Scientist: A loop tryptophan marks this site on the Transcobalamin-like C-terminal domain-containing protein from a Thermoprotei archaeon.

The target sequence is: MSKVDLWRLLAVIATCWAIATSSLAIHYYTVSSIHPAPSAELGKVVLIVDYGNGTFHLYNVTAHLPTTLFNLTLNVAEVHYQVYSGLGVFVTSINGVANNPVENKYWTWWYWDGEQWVEGPVGAGQFELKGGEVVCWYYSRFDPATWVSEKPSSKIISVGMASPQEGSAG

The starting 84-residue minibinder is: PSARLRNVLLTFLEELAEELKKKGKDSEEIRETIEALAEMAEDDDPGLAIFFLKFIGFQYPDDKEIRKLFKEFKKAIKAIRAEE

Computed backbone of the complex, before any changes:
């Protein structure tokens, strides 16, 4: 057996492992998305993408619920992410704004509890939306010493709750 | 300060990997993730590695030994920052 043939075989095996790993992640994701549960009625979620510099996008989203926050976000924004089997989905960029380790700024997600923003207790791929939620992706400064991320402003809630959807139907 | 933080992070990653192995929660993907975090620590980018460790911690909320490891790590980081 030549060493060239061994190297070609090892390269094929390594390529197959990379494809299988990616395919398992896609399969898990797809099965979670298309598992045949009776679809709930259309529901509404307010999803905010706040860039931490005074600008934000607000989406009044109508979707078949329940779904995950990550799935909903994919439908309204350009999201870059990495999938870690057994750990879930780690978001690295939203709408061209990437995590910035130099400034300790990272994408975090928060939900509105009626009085304040509460940091998401799980990854976005694990958080189920059932309708009526107000959620915010916030490009937040993170303090590694305290493990605290800055929370988004409550002012955005005033804008988000004043829905003009009937007025904009023109 | 990067050298101290790097050493604390690398020590923690070794302890986390060993604890996961003892518990049978050590998969190829988790081992690869821990290795990637160790590479981040060596590249003087500990903030991203620490932020991602917060994400990993979400997967083990009821594990007392893993929670103890994270608590000791947070204390070590606070000590480094207090000296600066």
């Amino acid at each position: 057996m030549s060493k060239v043939d061994l190297w070609r075989l090892l390269a094929v095996i390594a390529t197959c492992w990379a494809i299988a790993t990616s395919s398992l992640a896609i399969h898990y994701y797809t099965v979670s998305s298309i598992h045949p549960a009776p679809s709930a009625e259309l529901g509404k979620v307010v999803l905010i993408v706040d860039y931490g510099n005074g600008t934000f996008h607000l989406y009044n989203v109508t979707a078949h619920l329940p779904t995950t926050l990550f799935n909903l976000t994919l439908n309204v924004a350009e999201v870059h992410y990495q999938v870690y089997s057994g750990l879930g989905v780690f978001v690295t960029s939203i709408n061209g704004v990437a995590n910035n380790p130099v400034e300790n700024k990272y994408w975090t997600w928060w939900y509105w509890d009626g009085e304040q923003w509460v940091e998401g207790p799980v990854g976005a791929g694990q958080f189920e939306l059932k309708g009526g939620e107000v959620v915010c992706w916030y490009y937040s400064r993170f303090d590694p010493a305290t493990w605290v991320s800055e929370k988004p402003s409550s002012k955005i809630i005033s804008v988000g709750m004043a829905s003009p959807q009937e007025g904009s139907a023109g | 300060p990067s050298a101290r933080l790097r050493n604390v992070l690398l020590t923690f990653l070794e302890e986390l990997a060993e604890e996961l192995k003892k518990k049978g929660k050590d998969s190829e993907e988790i081992r690869e993730t821990i290795e990637a975090l160790a590479e981040m620590a060596e590249d003087d980018d500990p903030g991203l590695a620490i932020f991602f460790l917060k994400f990993i911690g979400f997967q083990y909320p009821d594990d007392k030994e893993i929670r103890k490891l994270f608590k000791e790590f947070k204390k070590a980081i606070k000590a480094i920052r207090a000296e600066e």

Colleague: That tryptophan, target W147, meets binder helices 3 and 4. All structures and outcomes here are computed predictions, untested by experiment. Each step makes substitutions in the best binder so far, the template.

Scientist: Imagine the template with I50G+F51Y+F70N+K78R. I50 and F70 touch target W147, F51 lies against target F90, Y106, T108 and F142, and K78 grazes target A145. How would affinity compare?

Colleague: Predicted affinity is lower, so the template stays. No reliable binding geometry emerges. Glycine may cost packing and helix stability, but no single substitution can be blamed.

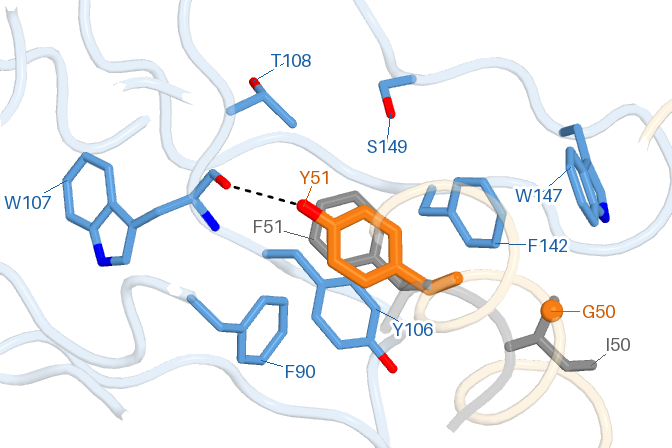
F51Y and I50G near target F90, Y106 and W147, with old side chains gray, new ones orange and target residues blue. Throughout, dashed lines are the polar contacts of just the one model drawn; the text follows the consensus of the predictions, so the two can differ.

Scientist: Is binding gained or reduced with F51W alone, in that same aromatic patch?

Colleague: Neither; it's predicted to be about unchanged, and the template stays. Tryptophan keeps the same partners. Binder L48 loses a backbone hydrogen bond to target Y106, perhaps offset by new packing against target L87.

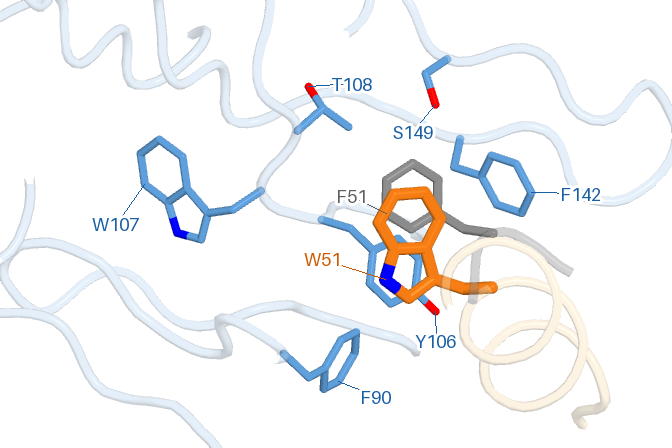
F51W among target F90, Y106, T108 and F142.

Scientist: Any binding penalty from G47N+K54Y+F58R+K74R? G47's backbone bonds to target Y106, K54 forms a salt bridge with target E119, F58 touches target P121, and both lysines touch target W147.

Colleague: None; it's a large predicted bonus, and this becomes the template. The binder repositions. N47 keeps its backbone bond and reaches target P101 and N104. Y54 hydrogen-bonds to target E119 and lies against target F142 and W147. R58 takes over the salt bridge and bonds to the target backbone at E119 and G120, while R74 stays on target W147. The added polar network plausibly helps, though the four substitutions share the credit.

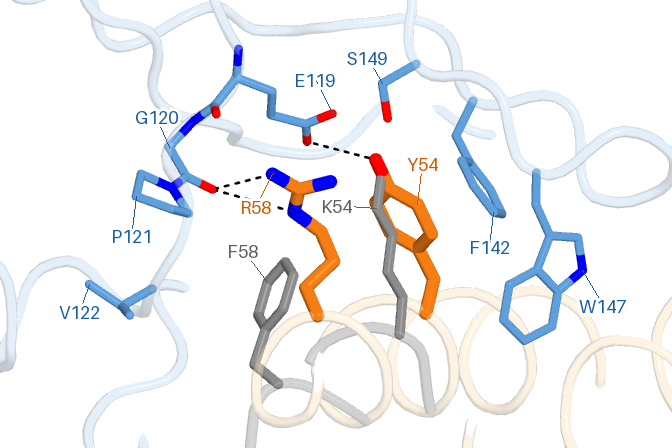
K54Y and F58R beside target E119, G120, F142 and W147.

Scientist: R81 now only brushes target P144. True or false: R81I makes a weaker binder.

Colleague: False, it's predicted to be stronger, and is kept. I81 rests against target P144 and A145, whose small nonpolar side chains probably suit a compact hydrophobe better than a long charged one.

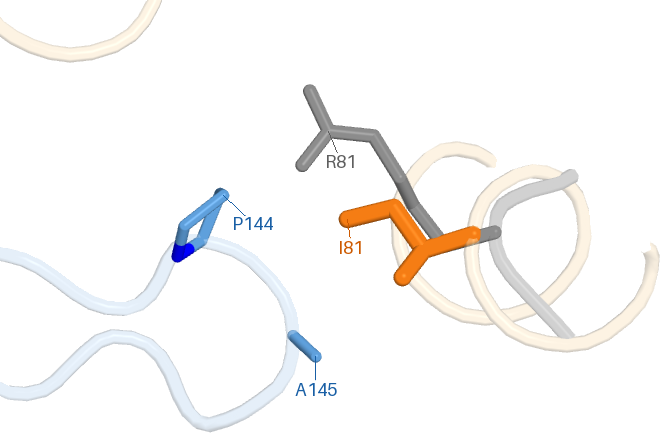
R81I beside target P144 and A145, with the old binder laid onto the new pose.

Scientist: F55 touches target F90 and G123. Determine whether binding rises after F55Q.

Colleague: No, predicted binding stays flat, and the template keeps F55. Glutamine only skims target T108 and E119, suggesting the ring's packing is dispensable.

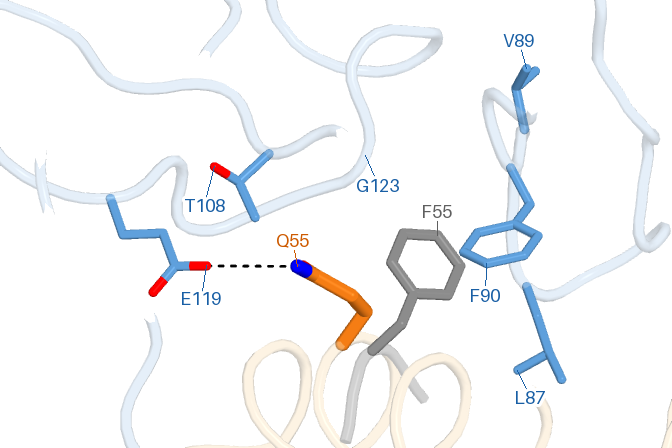
F55Q near target F90, T108, E119 and G123.

Scientist: F51 still occupies its aromatic patch. True or false: with F51W, the binder no longer binds as well as the current template.

Colleague: True, it's predicted to bind far less well, so F51 stays. The binder shifts, position 51 loses target T108, and binder R58 loses its packing and backbone bond with target E119. Bulk that was tolerated earlier apparently disturbs the newer network.

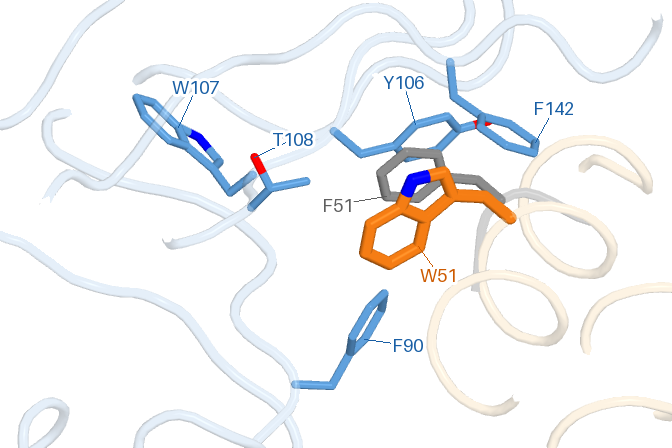
F51W near target F90, Y106 and T108, with the old binder superimposed.

Scientist: Imagine only F52L, where F52 meets target Y84 and F90. How would affinity compare?

Colleague: Predicted affinity is higher, and L52 joins the template. It keeps both partners, while binder M40 reaches target Y84 and binder T33 bonds to the backbone of target S85. The smaller hydrophobe may let helix 2 settle against the target.

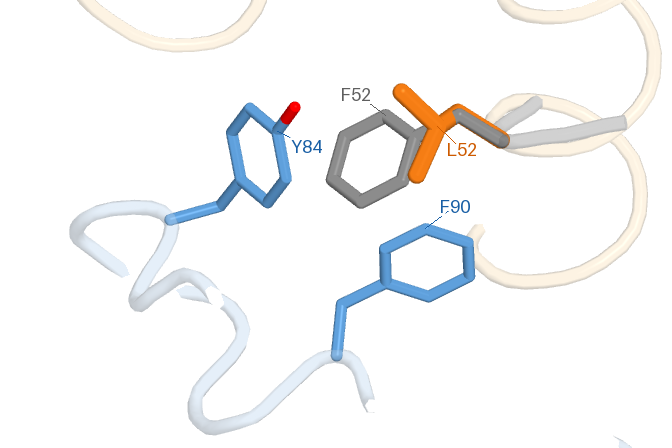
F52L against target Y84 and F90.

Scientist: K78 now rests on target A145. Is binding gained or reduced with K78R?

Colleague: Greatly reduced in the prediction, so lysine stays. Arginine hardly reaches target A145, and binder Y54 loses packing with target E119. The charge is unchanged, so shape probably matters here.

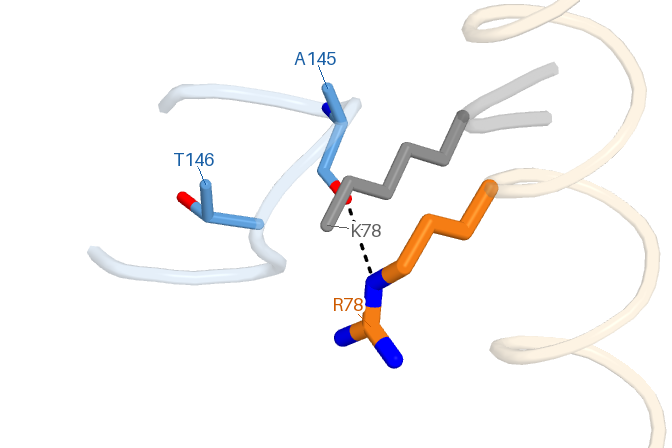
K78R near target A145 and T146.

Scientist: Any penalty from Y54W? Y54 touches target F142 and W147 and hydrogen-bonds to target E119.

Colleague: Yes, a large predicted penalty, so it's dropped. Tryptophan keeps the packing but loses that hydrogen bond, and binder R58 loses its bond to the backbone of target E119. Tyrosine's hydroxyl likely helps organize this region.

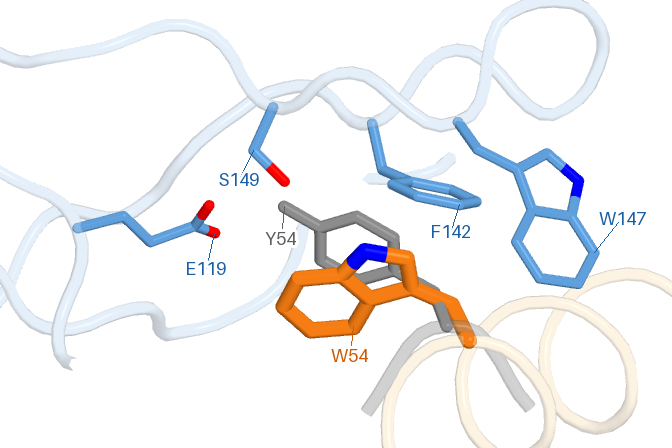
Y54W beside target E119, F142 and W147.

Scientist: Binder loop residues K25 and E84 make no lasting target contact. True or false: K25A+E84D weakens binding.

Colleague: True, predicted binding weakens, and neither is kept. The new residues don't engage the target either, so contacts don't explain this.

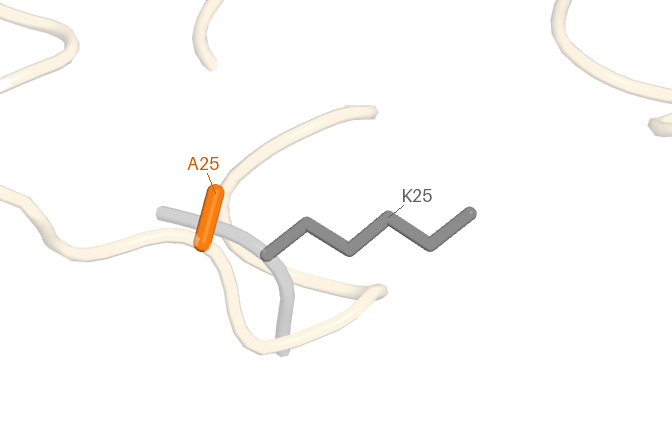
K25A, with no target residue close enough to draw.

Scientist: M40 leans on target Y84. Determine whether binding rises after M40Y.

Colleague: No, it's predicted to fall sharply, so M40 stays. Tyrosine adds a hydrogen bond to target Y84, but the binder moves. A rigid ring may fit poorly where flexible methionine can adapt.

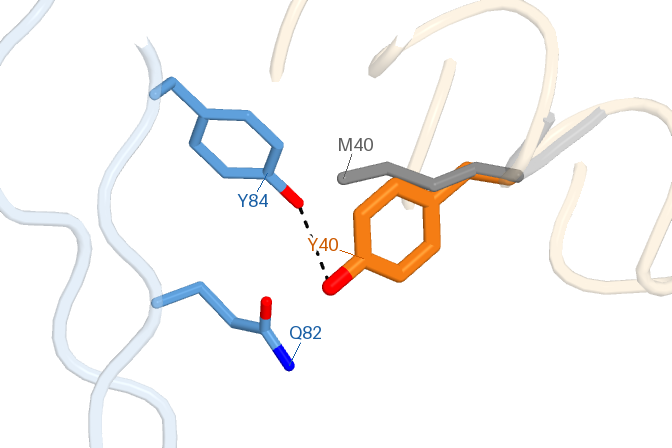
M40Y near target Q82 and Y84, with the old binder superimposed.

Scientist: True or false: with K78I, replacing the lysine on target A145, the binder no longer binds as well as the template.

Colleague: True, modelled binding is far weaker, and K78 remains. Isoleucine has no stable target contact, the binder shifts, and its M40 leaves target Y84. Considering arginine too, lysine's slender, flexible chain seems the better fit.

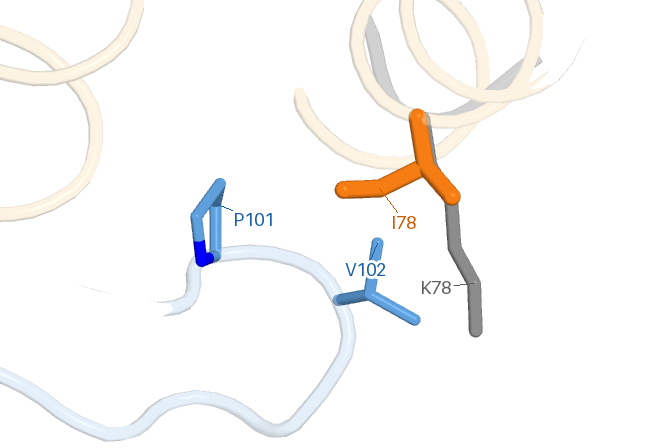
K78I with target P101 and V102, with the old binder superimposed.

Scientist: Imagine only L48V, where L48 touches target F90 and P101. How would affinity compare?

Colleague: It's predicted to be lower than the template's, so valine is dropped. Both partners remain, but the binder moves and its N47 loses target N104. A shorter side chain may force that adjustment.

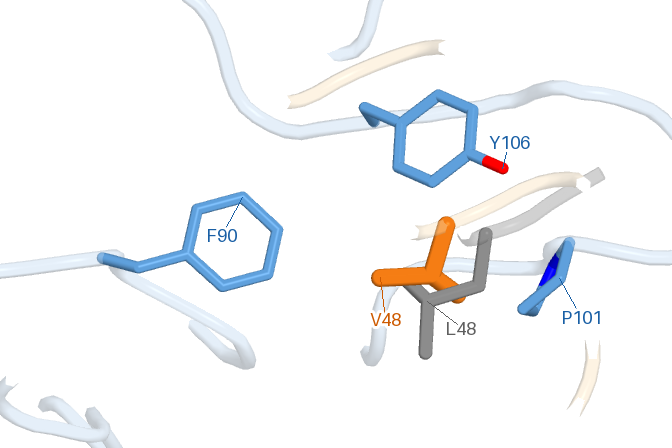
L48V among target F90, P101 and Y106.

Scientist: At that same spot, is binding gained or reduced with L48Y?

Colleague: Reduced, by prediction, so L48 stays. Tyrosine adds packing with target N99 and Y106 and a hydrogen bond to the former, yet binder F70 loses target W147. With smaller and larger residues both faring worse, leucine's size probably fits best.

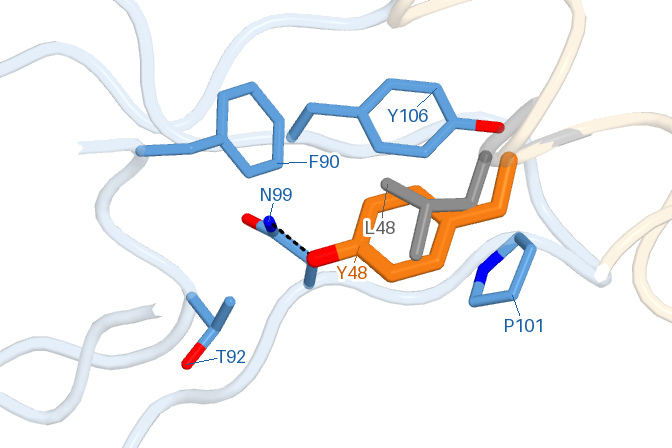
L48Y near target F90, N99, P101 and Y106, with the old binder superimposed.

Scientist: Any penalty from T33L+L53F+R58A+F73V? T33 contacts target Y84, S85 and L87, and R58 holds target E119 and G120. F73 touches target W147, which L53 grazes.

Colleague: Yes, a large predicted penalty, leaving the template unchanged. L33 and A58 lose the hydrogen bonds, and the salt bridge goes, while F53 and V73 keep similar contacts. The polar losses are a likely cause, though this step doesn't isolate them.

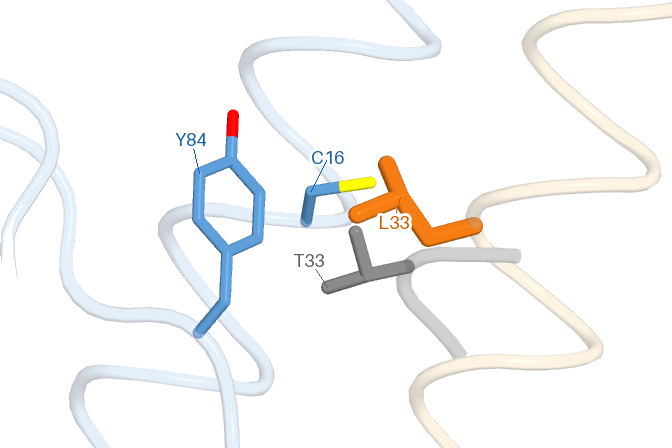
T33L with target C16 and Y84, with the old binder superimposed.

Scientist: F51 meets target F90, Y106, T108 and F142, and F55 now touches just target G123. True or false: F51Y+F55Q makes a weaker binder.

Colleague: False, it's predicted to be stronger, and becomes the template. Y51 keeps the aromatic partners, Q55 meets target L87, and binder E29 and T33 gain hydrogen bonds to the backbone of target G86. Better seating of helix 2 may explain it. F55Q alone is neutral on an earlier template, so the gain could come from Y51 or from the pairing.

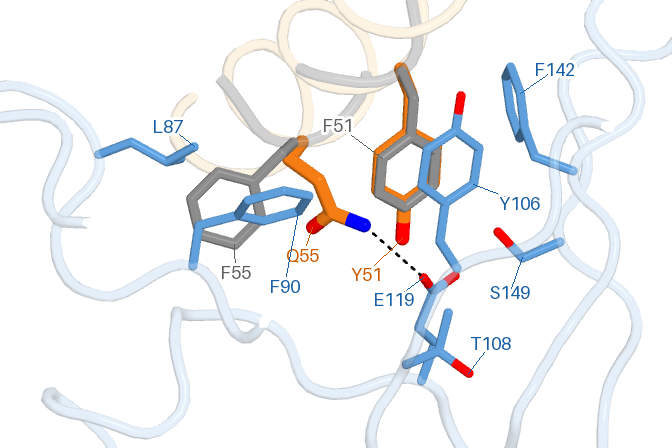
F51Y+F55Q among target L87, F90, Y106 and F142.

Scientist: Q59 lightly brushes target G86 and L87. Determine whether binding rises after Q59V.

Colleague: No, predicted binding falls, so Q59 stays. The binder shifts, valine only skims target W17, T21 and P121, and helix 2 loses its hold on target G86. Glutamine may support that arrangement indirectly.

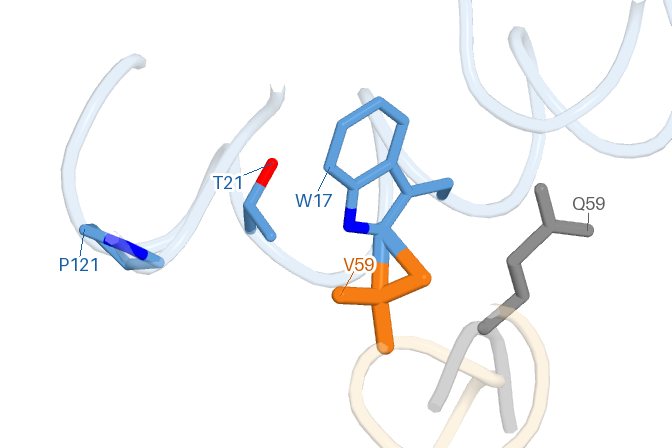
Q59V with target W17, T21 and P121, with the old binder superimposed.

Scientist: Which design is best overall?

Colleague: The one carrying G47N+F51Y+F52L+K54Y+F55Q+F58R+K74R+R81I. It has a confidently modelled interface and is predicted to bind far better than the start.

Its sequence is: PSARLRNVLLTFLEELAEELKKKGKDSEEIRETIEALAEMAEDDDPNLAIYLLYQIGRQYPDDKEIRKLFKEFRKAIKAIIAEE

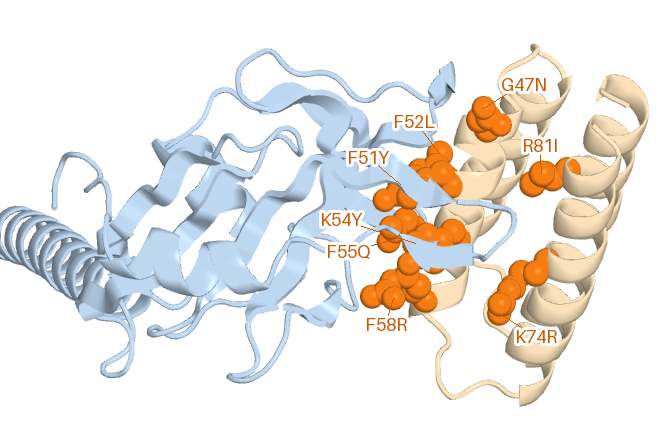
The final complex, with the target pale blue, the binder pale orange and side chains that differ from the start as orange spheres.

Scientist: What does this target want from a binder?

Colleague: The predictions favor closely sized side chains on helix 3: leucines at 48 and 52 and tyrosine at 51, alongside glutamine at 55, covering the patch around target F90. They also favor polar partners on either side, with binder N47 bonding to the target backbone at P101 and Y106, and binder Y54 and R58 offering a hydroxyl and a positive charge to target E119.

On helix 4, F70, F73 and R74 cover target W147, while K78 and hydrophobic I81 meet the loop around target A145. Helix 2 supplies flexible M40 against target Y84 and hydrogen bonds to target S85 and G86.

In this arrangement, the predictions disfavor tryptophan at binder position 51 or 54, tyrosine at 40 or 48, valine at 48 or 59, and arginine or isoleucine at 78. An added local contact appears to be worth little if it unsettles the rest of the interface.